Biochemist: The target is a luciferase domain-containing protein, or possibly just one domain of it.

Target sequence: MTLALRAMTQLAAWPDLSEARPSCGTGRALRSARDEIVHFHSDHEADLHLTARAIRRYEDHLRGATAVRMVPGSRWVTIRLDVDADIHLLLTLVSVALQSHQAWPAAGDTAPAECNEHRGASLPRTILSGS

Starting binder, an 84-residue minibinder: MKEKEELEKAIEKFRKYMEKFMKRKDKGDDDEDEIDILLPFILKLLSVKRRKRRSGKHGSGGDEKTIIELARLFPKFLRRIFRN

Computed backbone of the complex, before any changes:
Amino acid sequence: MTLALRAMTQLAAWPDLSEARPSCGTGRALRSARDEIVHFHSDHEADLHLTARAIRRYEDHLRGATAVRMVPGSRWVTIRLDVDADIHLLLTLVSVALQSHQAWPAAGDTAPAECNEHRGASLPRTILSGS
Amino acid sequence: MKEKEELEKAIEKFRKYMEKFMKRKDKGDDDEDEIDILLPFILKLLSVKRRKRRSGKHGSGGDEKTIIELARLFPKFLRRIFRN
Repeated sequence: MTLALRAMTQLAAWPDLSEARPSCGTGRALRSARDEIVHFHSDHEADLHLTARAIRRYEDHLRGATAVRMVPGSRWVTIRLDVDADIHLLLTLVSVALQSHQAWPAAGDTAPAECNEHRGASLPRTILSGS
Repeated sequence: MKEKEELEKAIEKFRKYMEKFMKRKDKGDDDEDEIDILLPFILKLLSVKRRKRRSGKHGSGGDEKTIIELARLFPKFLRRIFRN
């Protein structure tokens, strides 16, 4: 069983999370109410909708976490899943994300959920009309 | 050994913090304050386990076992916070 599948299996058992179709169109997603929280696009990474507030508040600690890749301008962080400890890191940060979404809901999530793997890939845009 | 006793004390201190966090019903700045304290601690512990794995050493010491146990407590704790 891959690390991503192990993480997803543990997270799906949480009462506030359920599997959903990712808005980006690829992979698997876990959702809390209307918020997509985690996307899995490979066996070795997870994208976490940590929110801009949580990223700003915990930036220094996130930068110190080797498995976390921060993406400038993104509300999502990418977490590498290379060892068992990375699963625990992901679960810990999912808990932070859920608290942030509940305490500070975005104004209806003003932008589409653009995870780090496929930003702008959720549907064809005008630039794809000629192909 | 002395290191094992100090690690067990750290686990108990962390467990007590998580218990206080679980008993709070009112949300707000206090919840973020507890996360502000606990998250850096957990991230540091997990980075130690990740680093030892990279060095090729087996995680046979009490430190690694304790880190795993603390990491497992955090998700269970937060399940008790979330409800419809």

Where does it sit?

Structural biologist: Its second and third helices lie against a mostly helical surface, including target Y58, H61, H88, L89, T92 and V96, with charged R57, D82 and D86 at the edges. All structures and outcomes here are computed predictions about the interface, not measurements.

Biochemist: What does the binder mutant E32Q/I35Y do?

Structural biologist: Predicted binding is about the same. Q32 gives up salt bridges to target R53 and R57 but hydrogen-bonds to target Y58. Y35 leaves that tyrosine and hydrogen-bonds to target S95. The exchanges may balance out.

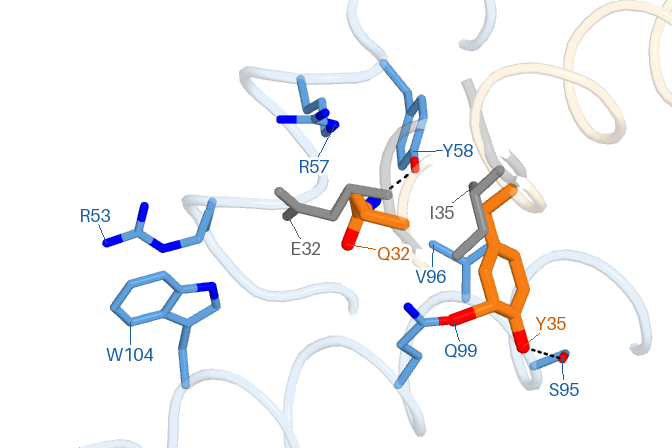
E32Q/I35Y near target R57, Y58 and S95, with old side chains gray, new ones orange and target residues blue. The close-ups each come from a single predicted structure, whose polar contacts are dashed; the description keeps to bonds found in a majority of the models.

Biochemist: And E32D/L39M/P75F?

Structural biologist: It is expected to be a weaker binder, with no reliable placement. The original residues met target R57, Y58 and W14, respectively, but no one mutation can be blamed.

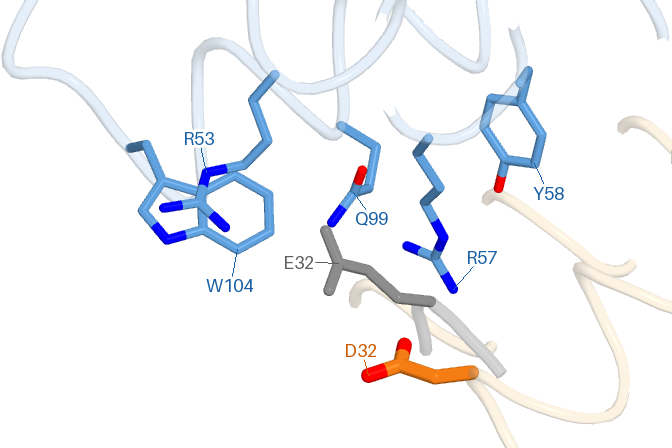
E32D beside target R53, R57 and W104.

Biochemist: What about K49L, in helix 2?

Structural biologist: It is predicted to boost binding greatly and becomes the running best. Lysine only grazed target A85, whereas leucine packs against it, probably because a nonpolar side chain suits alanine's methyl group. Binder R50 also gains a hydrogen bond to target T66.

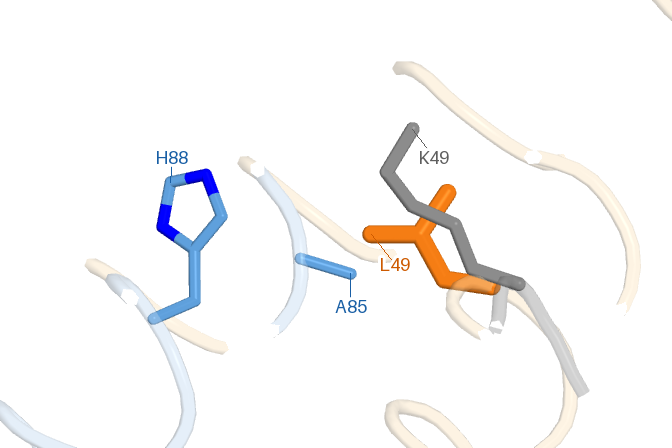
K49L beside target A85 and H88.

Biochemist: Building on that, R72K in helix 3?

Structural biologist: Predicted binding hardly moves. Either long, positive side chain rests against target H88, though binder R54 loses a salt bridge to target D82. We keep arginine.

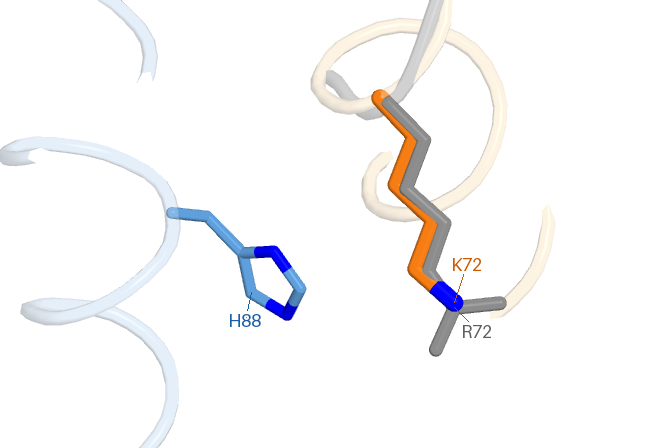
R72K beside target H88.

Biochemist: How about D36A/R50K/R72F?

Structural biologist: This is expected to be a much weaker binder, and its position is uncertain. Alanine cannot replace D36's salt bridge to target R57 or hydrogen bond to Y58. Lysine may not reproduce R50's network with target T66, D82 and D86. Phenylalanine's share is unknown.

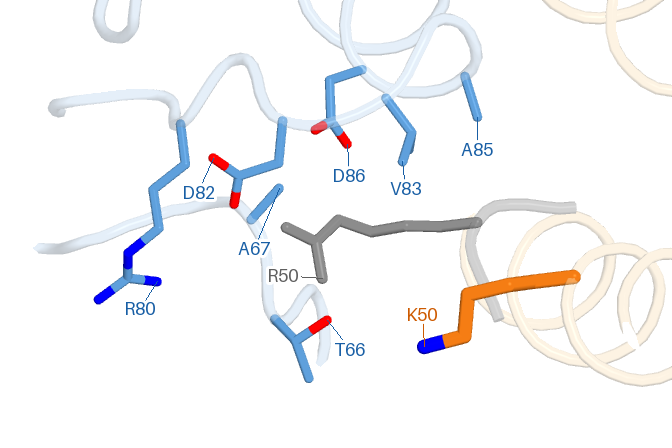
R50K, overlaid on the earlier pose, near target T66, D82 and D86.

Biochemist: L39E?

Structural biologist: That is predicted to diminish binding sharply, leaving no dependable pose. Leucine lay against target Y58 and V96, and burying a charge on that nonpolar patch is probably costly.

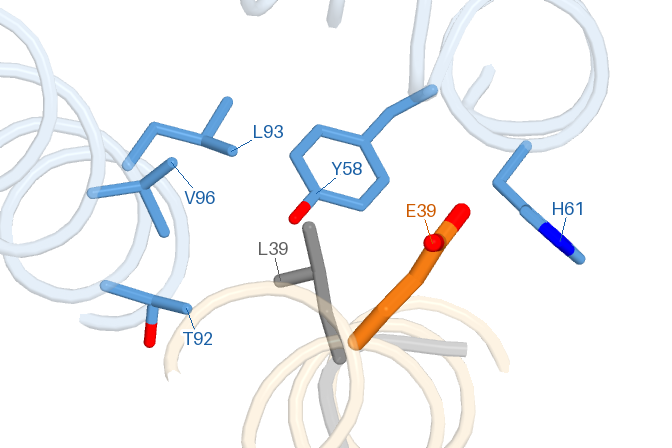
L39E, overlaid on the earlier pose, near target Y58 and V96.

Biochemist: D36G/R50Y/F74Y?

Structural biologist: We expect a far weaker binder, with no trustworthy placement. The charges that paired with target R57, D82 and D86 are gone, and a hydroxyl is added to the ring that met target T92 and V96. Any of these could contribute.

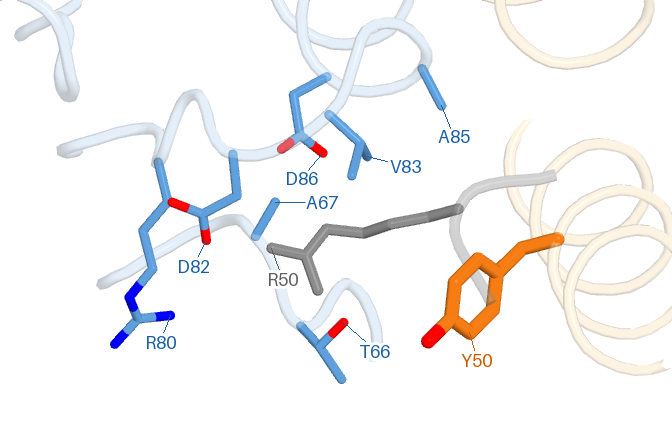
R50Y, overlaid on the earlier pose, near target T66, D82 and D86.

Biochemist: E32D/R83I?

Structural biologist: The prediction is greatly diminished binding. The shorter aspartate loses the salt bridges to target R53 and R57, while binder position 83 has no stable contact either way. E32Q/I35Y tolerated losing those bridges, so length may matter more than charge, but E32D never appears alone.

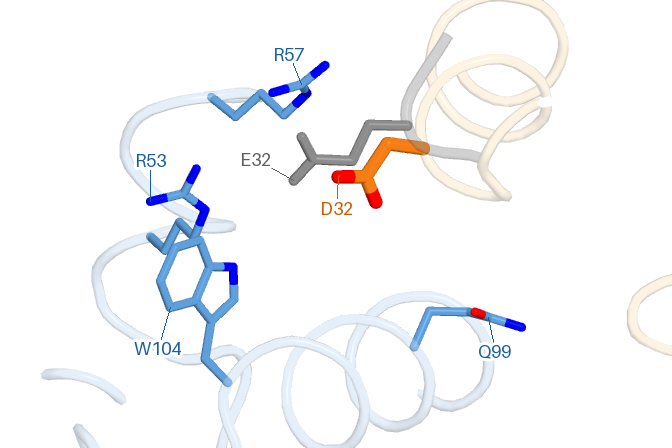
E32D near target R53, R57 and W104.

Biochemist: I35L?

Structural biologist: Expected binding stays level. Leucine still touches target Y58 and trades Q99 for V96, a plausible even swap between similar side chains. The running best stands.

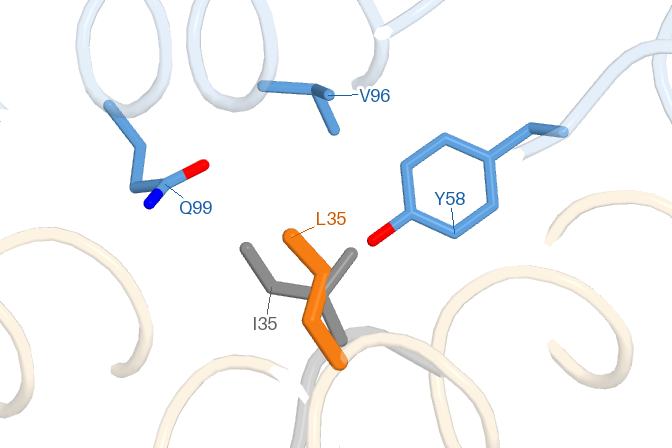
I35L among target Y58, V96 and Q99.

Biochemist: P40I/F82Y?

Structural biologist: This is expected to be a stronger binder, and both mutations carry forward. I40 meets target H61 as proline did. Y82 stays against target Q99, without the earlier backbone hydrogen bond to Q102. Removing proline may steady helix 2, but the contacts don't clearly explain the gain.

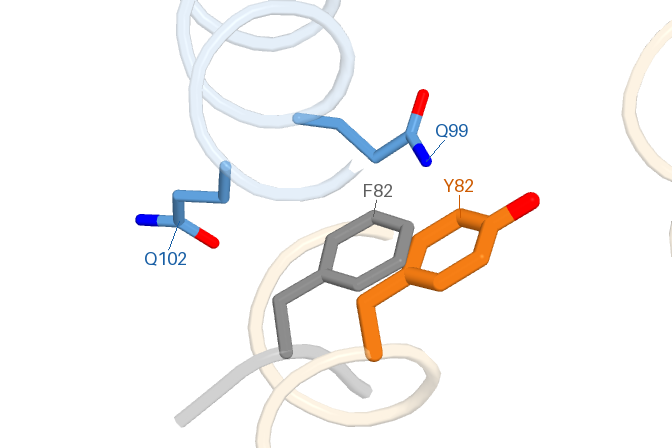
F82Y beside target Q99 and Q102.

Biochemist: L43F, in helix 2?

Structural biologist: It is predicted to diminish binding. The ring keeps leucine's contact with target L93 and adds H61 and L89, but binder I68, P75 and L78 lose contacts. Its bulk may displace helix 3.

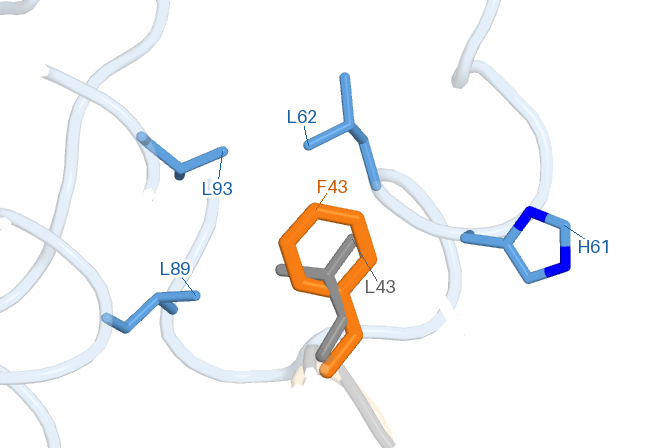
L43F among target H61, L89 and L93.

Biochemist: And L43R/R83A?

Structural biologist: A much weaker binder is expected, with no convincing pose. Arginine would bring bulk and charge toward nonpolar target L93, a likely penalty, though R83A's effect can't be separated.

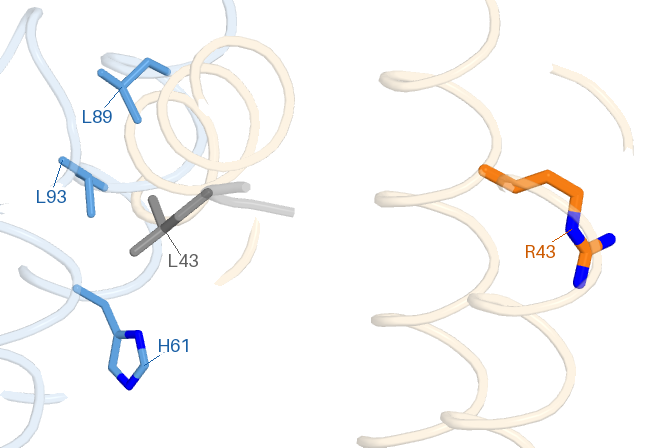
L43R, overlaid on the earlier pose, near target H61, L89 and L93.

Biochemist: R51E/R79M/N84L?

Structural biologist: Together they are predicted to boost binding, giving a new running best. The old residues made little or no contact. Now E51 hydrogen-bonds to target T66, M79 lies against target W14, and L84 against target L98, Q99 and Q102. Wider nonpolar coverage may help, but the credit can't be divided.

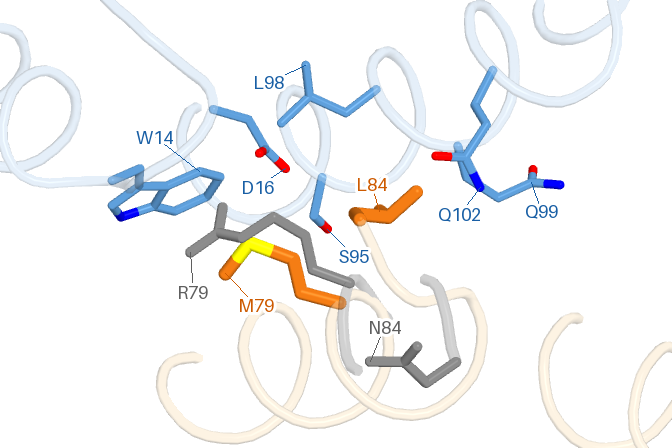
R79M and N84L near target W14, L98, Q99 and Q102, with the old binder overlaid on the new pose.

Biochemist: I37A/S47N?

Structural biologist: Predicted binding is essentially unchanged. Binder position 37 makes no lasting contact. N47 reaches target A65 and hydrogen-bonds to T66, which serine only skimmed, but such bonds may merely replace those to water.

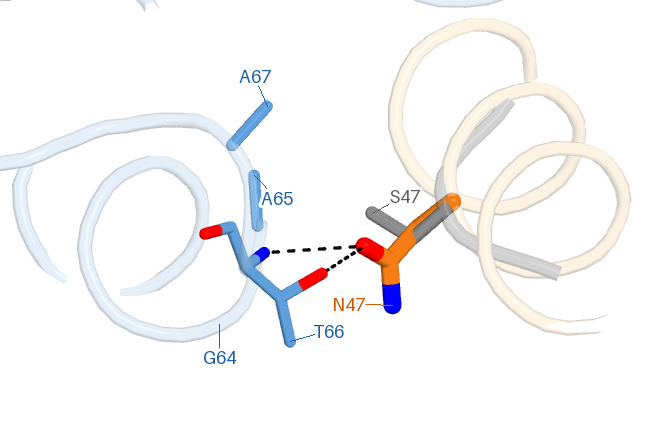
S47N beside target A65 and T66.

Biochemist: L78M?

Structural biologist: It should bind about as well, by prediction. Methionine preserves the packing against target S95 and V96 and adds Q99, while binder P75 loses target S95, perhaps offsetting that. Leucine stays.

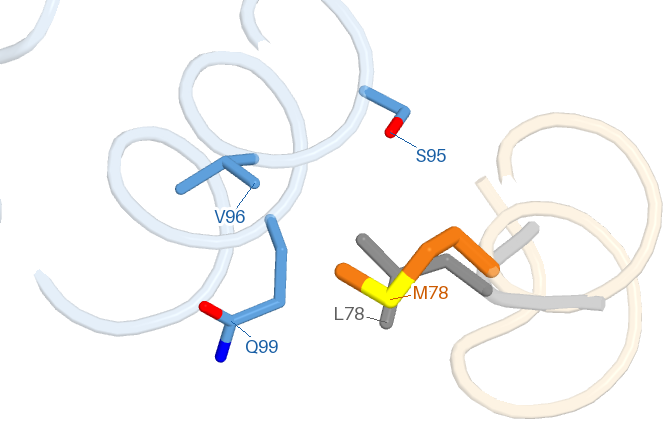
L78M beside target S95, V96 and Q99.

Biochemist: S47N/R53K/I81F?

Structural biologist: No real change in binding is expected. N47 again bonds to target T66, K53 touches target V83 as arginine did, and binder position 81 remains without steady contact. Binder L49 loses its packing on target A85, so that contact alone may not explain K49L's benefit.

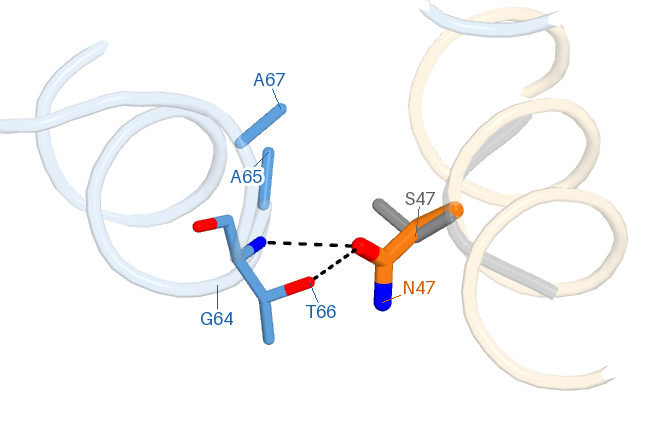
S47N near target G64, A65 and T66.

Biochemist: Which design comes out on top?

Structural biologist: The one carrying P40I/K49L/R51E/R79M/Y82 in place of F82, plus N84L. It is expected to be a far stronger binder than the start, with a confidently modelled interface.

Final sequence: MKEKEELEKAIEKFRKYMEKFMKRKDKGDDDEDEIDILLIFILKLLSVLREKRRSGKHGSGGDEKTIIELARLFPKFLMRIYRL

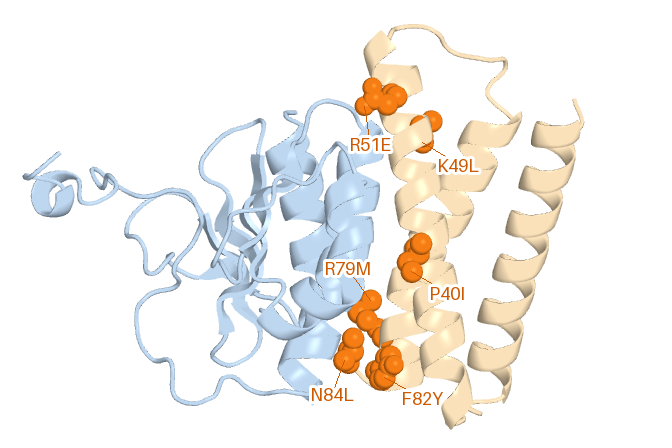
The final complex, with the target pale blue, the binder pale orange and side chains that differ from the start as orange spheres.

Biochemist: So what does this target want?

Structural biologist: The predictions favor a nonpolar core: binder L39 against target Y58 and V96, L43 against L93, L46 against H88 and L89, and F74 and L78 along T92, S95 and V96. They favor leucine at binder 49, near target A85, and, as parts of combined mutants, I40 by target H61, M79 by W14, Y82 by Q99 and L84 by L98.

At the polar edges, they favor keeping binder D36 opposite target R57, and R50 opposite target D82 and D86, with binder E51 reaching target T66, though none was changed alone. Binder positions 35, 72 and 78 accept similar side chains. Avoid a negative charge at 39, bulkier residues at 43 and, more tentatively, aspartate at 32. Extra contacts alone don't guarantee stronger predicted binding.